# Fitting a minibinder to an actinomycete thioesterase domain

A loop tryptophan marks the binding site on the target, a thioesterase domain-containing protein from Actinomycetes. The site also takes in a strand, with both acidic and nonpolar side chains, and nearby helical surface. The starting design was a helical minibinder of 72 residues.

Target sequence: MTHDHQTKHTRTSRPDPLATGGWVGAHWPGTLMEATGMEVLEHSAARTVISLPIDGNRQSAGILHGGASAALAETAASFAAQIHARETHPGKQAYAVGTELNASHISAGREGTITATATAVHLGRSSTVHTVDIRDDAGRLISVARVTNRILVRSAHE

Starting binder sequence: SEEERQERVLKELAEEMEAISRSGKATKENVDALLERFKDRFPPELYEKIVRNKGGLMLDPSPEFLMSLYRQ

Backbone model:
């Protein structure tokens, strides 16, 4: 049994993934996803697809900010990992927490929308690894990423 | 009461969202159409909160989350 040195104060005092009932990503207002204009296009066990507009997310030289691509990749992978977390721990408060992101920016994003597609490399009981391809409206590869999530679990009685 | 009626409608929405998700048809198009069918069944302010949280609902269509929007 893992010791929890925290008291009731920690369970209620700030956003703690365990304190929120395990539903990461349900809330949208005031999030990075809202601020950057992310839109979920498809969400299922097989495929999670999220878009982000290039306008509003440009770096100082006017092309898409690589950090926006990284945020999109992490978001897509986290949503995919969340499906896995719920399926793997039924009846429990399970959710995915990002622990590593590696991204390579291949081509400049110039106009329109980029779209991320997360594909599972590893679906474990306590961790996941996804690759994420990010492409523009012409299908050109903008970035590729690898994202690791840890799955945190609370019993339905906690 | 009005609260009980809203809770029932929110549970109906959560059930339909979950059904779309289980069928593998949770696309933007299908979710938008579903939400539009519920538009007049909520006060406009509540409907606006629900739509603003569409991304989160596609991930987690739980009645507990929807009720939290009602209480905010």
């Amino acid at each position: 049994m893992t010791h929890d040195h925290q008291t009731k104060h920690t369970r209620t005092s700030r956003p703690d993934p365990l304190a929120t009932g395990g539903w990461v990503g349900a809330h949208w207002p005031g999030t990075l996803m809202e601020a950057t204009g992310m839109e979920v296009l498809e969400h299922s066990a097989a495929r999670t697809v999220i878009s982000l507009p290039i306008d509003g997310n440009r770096q100082s030289a006017g092309i898409l900010h690589g950090g926006a691509s990284a945020a999109l990749a992490e978001t897509a992978a986290s949503f995919a990992a969340q499906i896995h977390a719920r399926e793997t721990h039924p009846g429990k408060q399970a959710y995915a927490v990002g622990t590593e992101l590696n991204a390579s920016h291949i081509s400049a994003g110039r106009e329109g929308t980029i779209t991320a597609t997360a594909t599972a490399v590893h679906l474990g009981r306590s961790s996941t690894v996804h690759t994420v391809d990010i492409r523009d409206d012409a299908g050109r590869l903008i970035s590729v990423a690898r994202v690791t999530n840890r799955i945190l679990v609370r019993s339905a009685h906690e | 009461s009005e609260e009980e009626r809203q809770e029932r409608v929110l549970k109906e929405l959560a059930e339909e969202m979950e059904a779309i998700s289980r069928s593998g048809k949770a696309t933007k198009e299908n979710v938008d159409a579903l939400l539009e069918r519920f538009k007049d069944r909520f006060p406009p302010e509540l409907y606006e909160k629900i739509v603003r949280n569409k991304g989160g609902l596609m991930l987690d269509p739980s009645p507990e989350f929807l009720m939290s929007l009602y209480r905010q």

All structures here were computed rather than measured, and every verdict on binding is a prediction drawn from a modeled interface. Each candidate was made by mutating the best binder so far, called the working design, and was compared with it.

## 1. M58F

With M58F introduced in helix 3, the predicted affinity rose sharply. Methionine had rested against target V40. Phenylalanine kept that contact, reached target H43 and added a backbone hydrogen bond there. The broad ring probably covered the strand better, outweighing the loss of binder L59's contact with target H43 and binder D60's salt bridge to target R86. This candidate became the working design.

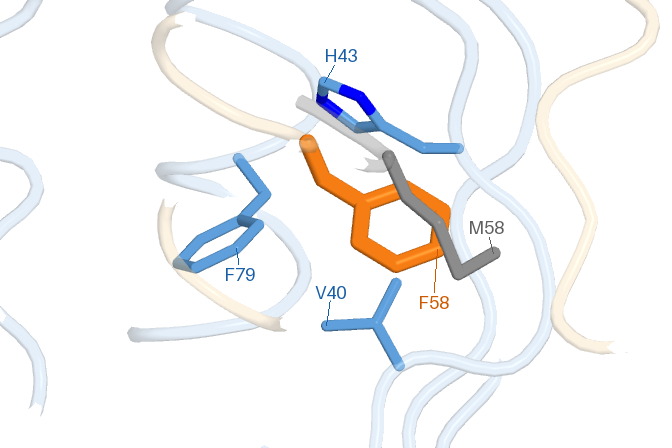
M58F is shown near target V40, H43 and F79, with the old side chain gray, the new one orange and target residues blue. Each close-up shows one of several predicted models, with close polar atoms joined by dashes; the text follows the consensus of the predictions, so the two can differ.

## 2. E18R and S21H

With E18R and S21H in helix 1, the binder was expected to bind more tightly. Serine had only grazed target I83, whereas the larger histidine lay against both I83 and H43, and binder A26 also settled against H43. Position 18 made no steady contact before or after. The contacts pointed to the histidine, although neither mutation was tested alone. Both were carried forward.

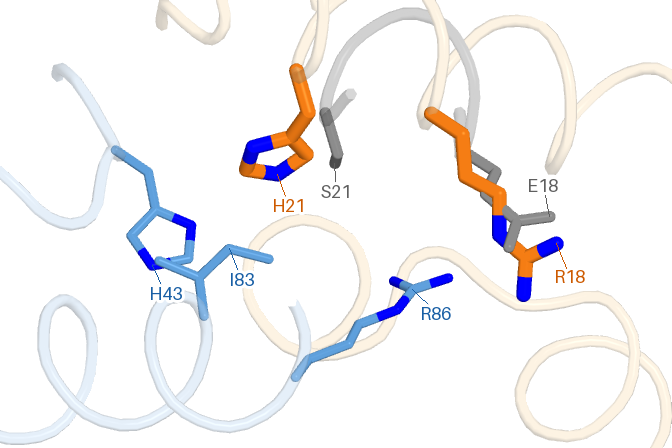
S21H and E18R are shown with target H43, I83 and R86.

## 3. R18E and G55A

When R18E and G55A were applied, predicted binding went down steeply. Glutamate 18 gained a salt bridge to target R86. In helix 3, glycine 55 had sat just within reach of target W28, V40 and F79, and alanine now pressed on W28. Crowding by the added methyl group may have outweighed the new charge pair. Neither mutation was kept.

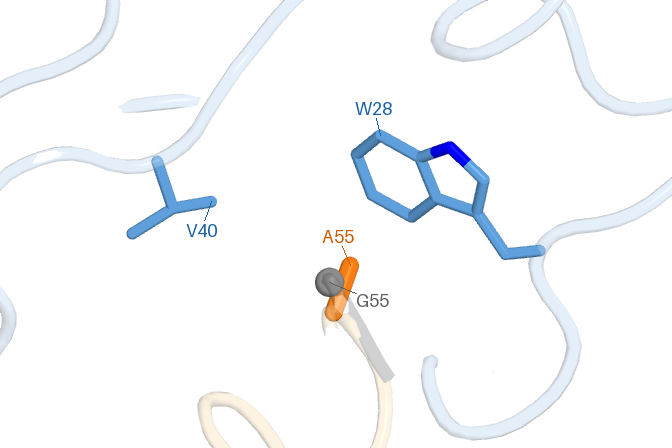
G55A is shown with target W28 and V40.

## 4. F58Y and D60H

Under F58Y and D60H, the modeled interaction was essentially undisturbed. Tyrosine reproduced phenylalanine's contacts with target V40 and H43, suggesting that either ring suited the strand. At loop position 60, histidine kept aspartate's contact with target W23 but lost target A26. The working design stayed as it was.

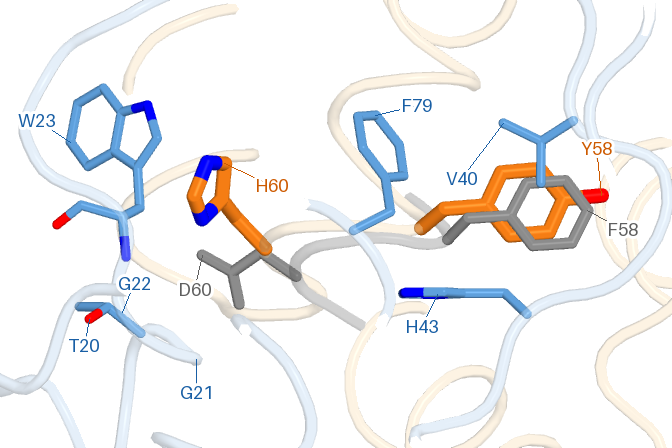
D60H and F58Y are shown with target residues including W23, V40 and H43.

## 5. P43E

The P43E variant brought no real gain or loss in predicted binding. Neither proline nor glutamate at this loop position touched the target steadily, which fitted the neutral result. The mutation was not adopted.

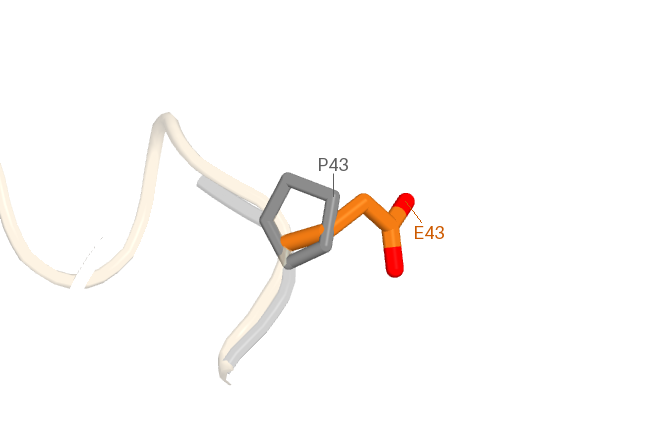
P43E is shown with no target residue close enough to draw.

## 6. G55A and F58L

With G55A and F58L introduced, the predicted affinity fell sharply. Alanine again met target W28, while leucine held target V40 but lost the ring's contacts with H43. Binder K54 also lost its salt bridge to target E39. Crowding at 55 and poorer coverage at 58 could both have contributed, and the candidate was dropped.

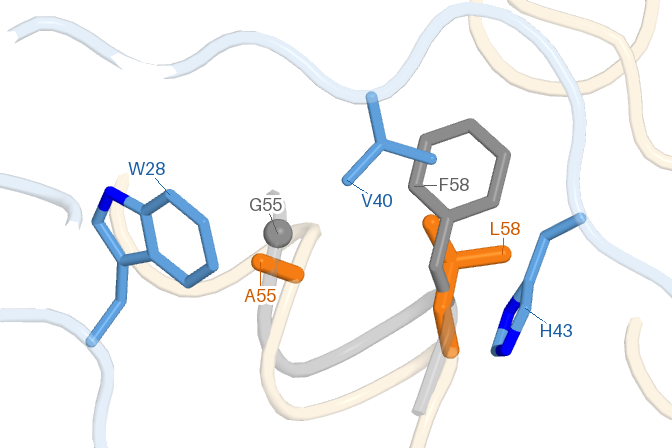
F58L and G55A are shown with target W28, V40 and H43.

## 7. R18K and L59K

With R18K and L59K, the binder was expected to bind much less tightly. Position 18 remained without a steady partner. In helix 3, lysine 59 kept leucine's contacts with target F79 and Q82 and added a hydrogen bond to the backbone of target G25. That bond probably could not repay the cost of drawing a charge out of water beside an aromatic ring. Both mutations were discarded.

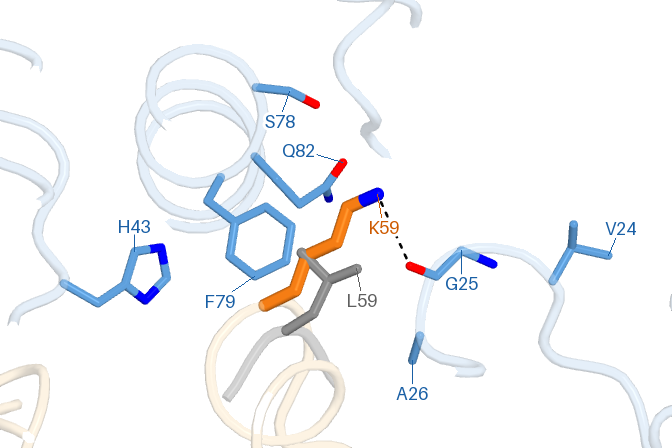
L59K is shown with target residues including G25, F79 and Q82.

## 8. R18T and G55F

When R18T and G55F were applied, computed binding went far down. Threonine, like arginine, found no steady contact. Phenylalanine lay against target W28, E39 and V40, but binder H21 left target I83 and binder K54 lost its salt bridge to E39. The ring may have wedged the two surfaces apart. The working design was retained.

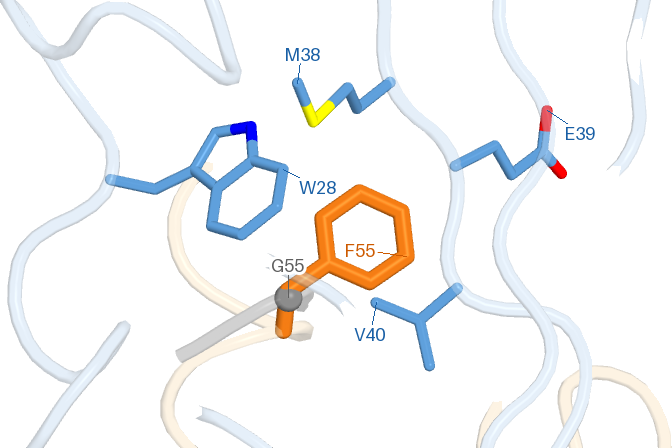
G55F is shown with target W28, M38, E39 and V40.

## 9. R52Y and P61S

Owing to R52Y and P61S, the modeled interaction was severely undermined. Tyrosine in helix 3 still touched target P29 and lay against E34, but a hydrogen bond replaced arginine's salt bridge to that glutamate. In the following loop, serine lost proline's faint contact with target R86. Weaker charge pairing or a looser loop could explain the decline, and neither mutation was kept.

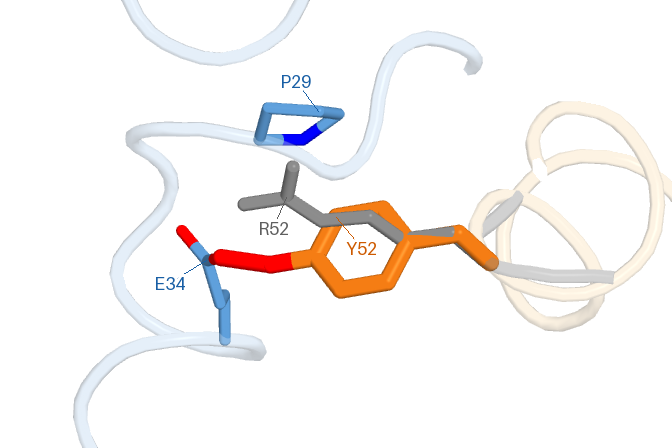
R52Y is shown with target P29 and E34, the old binder laid onto the new pose.

## 10. L69Q

The L69Q variant was predicted to bind worse and was dropped. Leucine in helix 4 had no steady target contact, while glutamine hydrogen-bonded to target H27. The binder also shifted on the target, and its R52 gained contact with target E34. The added contacts did not explain the loss; perhaps leucine had helped to position its helix.

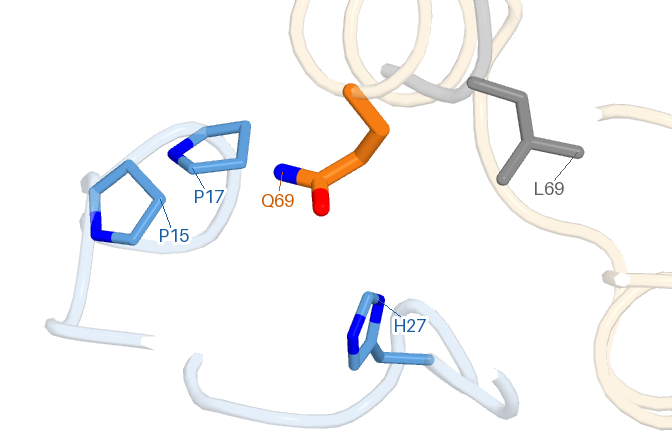
L69Q is shown with target P15, P17 and H27.

## 11. H21A and L59A

With H21A and L59A introduced, the computed affinity fell steeply. Alanine 21 no longer reached target H43 or I83. Alanine 59 kept target F79 and gained a backbone hydrogen bond to R86, but lost Q82. Shortening both side chains probably left too little surface buried, and the candidate was set aside.

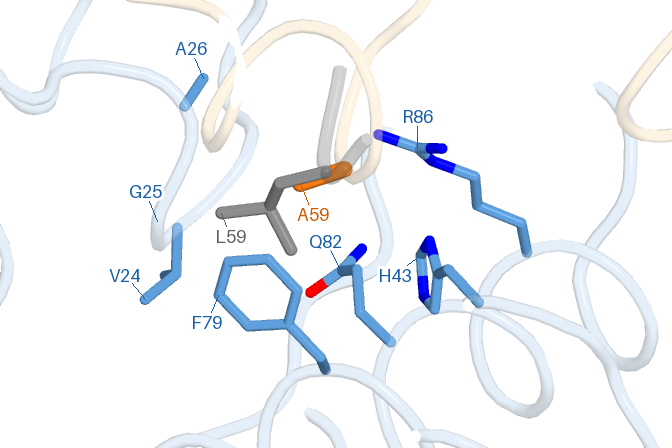
L59A is shown with target residues including F79, Q82 and R86.

## 12. G55P

With G55P, the binder was expected to bind far less tightly. Proline bore against target W28 and F79, which glycine had merely brushed. Its ring adds bulk and removes a backbone hydrogen bond donor, so it may have both crowded the site and strained helix 3. Glycine was retained.

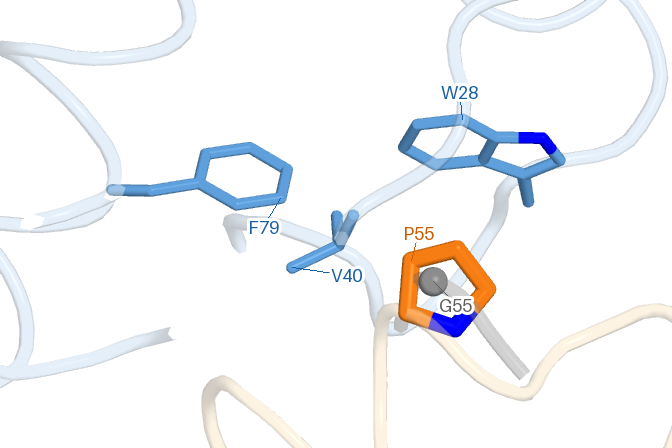
G55P is shown with target W28, V40 and F79.

## 13. R52T and L59Q

When R52T and L59Q were applied, predicted binding went down sharply. The short threonine lost target P29 and the salt bridge to E34, only skimming W28. Glutamine kept target F79 but lost Q82. The missing charge and the polar replacement for leucine were both plausible causes. The pair was rejected.

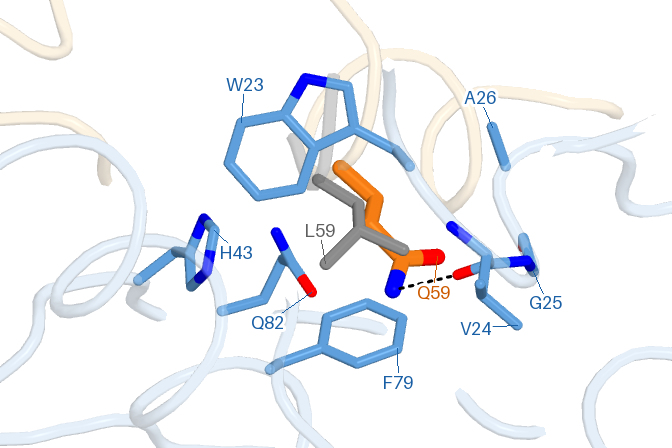
L59Q is shown with target residues including H43, F79 and Q82.

## 14. F42L and P43E

Owing to F42L and P43E, the modeled interaction was reinforced. Neither loop position touched the target steadily before or after, so their contacts offered no explanation. Since P43E alone had been neutral, F42L seemed responsible, by itself or together with the glutamate, perhaps through the binder's internal packing. Both joined the working design.

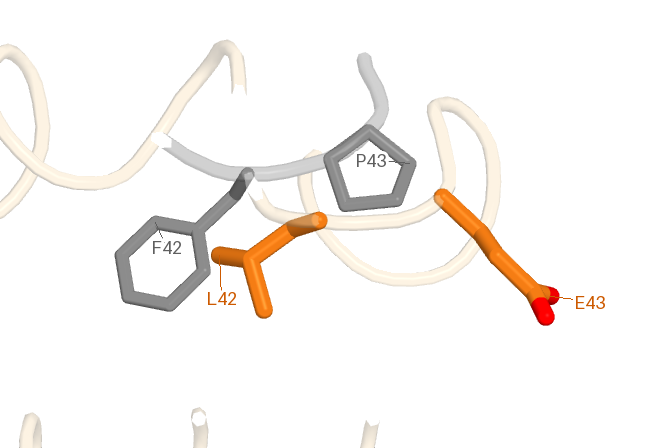
F42L and P43E are shown with no target residue close enough to draw.

## 15. R18M and K28A

The variant carrying R18M and K28A was predicted to bind far worse and was dropped. In the updated working design, binder R18 formed a salt bridge with target D16 and lay along L18 and A19, all of which methionine lost. In helix 2, alanine 28 kept its contact and backbone hydrogen bond with target L41 but gave up lysine's salt bridge to E39. Either lost charge pair may have mattered.

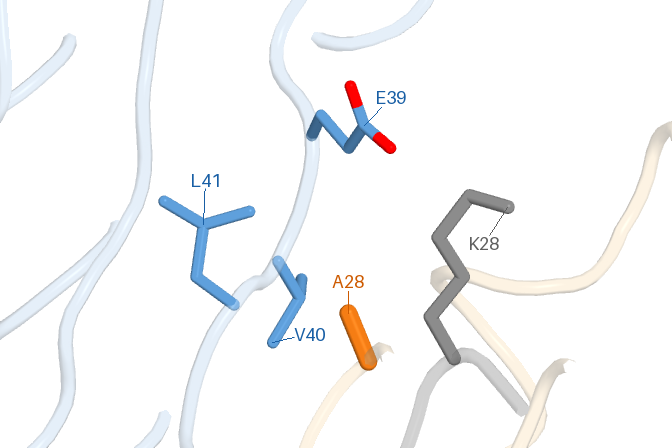
K28A is shown with target E39, V40 and L41.

## 16. G55Y

With G55Y introduced, the predicted affinity fell greatly. Tyrosine turned glycine's glancing contacts with target W28, V40 and F79 into close ones and hydrogen-bonded to the V40 backbone. Meanwhile binder H21 left target I83, binder N53 lost its hydrogen bond to W28, and binder K54 lost its salt bridge to target E39. Bulk here apparently disturbed the wider fit, and the mutation was discarded.

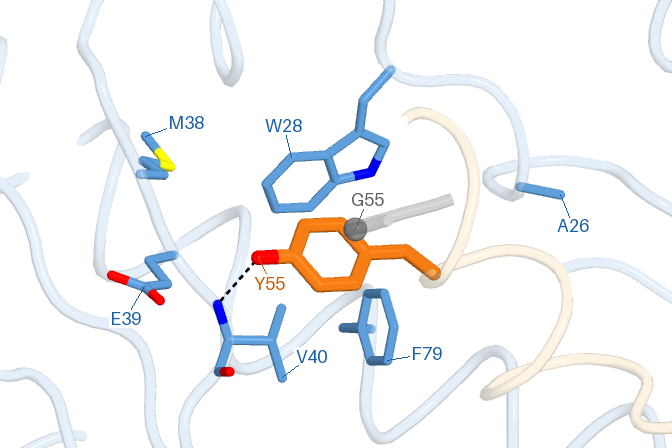
G55Y is shown with target residues including W28, E39, V40 and F79.

## The final design and what the target wants

Candidate 14 was the best overall. It carried E18R, S21H, F42L, P43E and M58F, and was predicted to bind far better than the starting design.

Final binder sequence: SEEERQERVLKELAEEMRAIHRSGKATKENVDALLERFKDRLEPELYEKIVRNKGGLFLDPSPEFLMSLYRQ

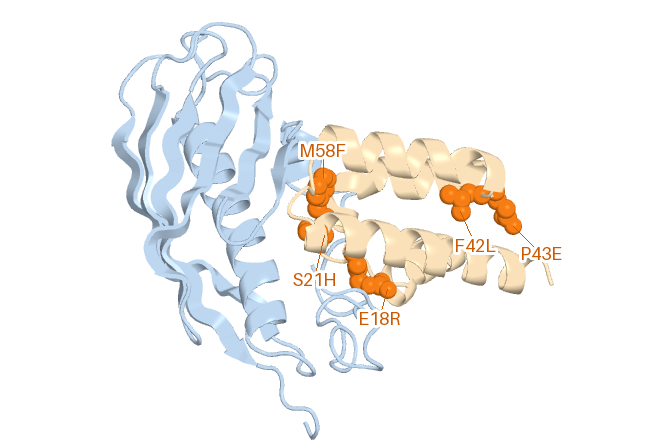
The final complex is shown with the target pale blue, the binder pale orange and side chains that differ from the start as orange spheres.

The predictions favored a close-fitting helix 3, with an aromatic ring at binder position 58 across target V40 and H43, leucine at 59 against target F79 and Q82, and glycine at 55 facing target W28. Histidine at binder position 21 extended this patch to target I83, while binder A26 and K28 bonded backbone to backbone with the target strand. Around this core, the models favored positive side chains opposite the target's acids: binder R18 with D16, K28 and K54 with E39, and R52 with E34. Support for positions 18, 21, 28, 52 and 59 came from paired mutations, and for 26 and 54 from contacts alone.

The predictions argued most clearly against replacing G55, since every candidate that did so fared much worse. They also disfavored candidates that shortened L59, made it polar, or removed the charge at 28 or 52. An added hydrogen bond or salt bridge was not enough when the surrounding fit suffered.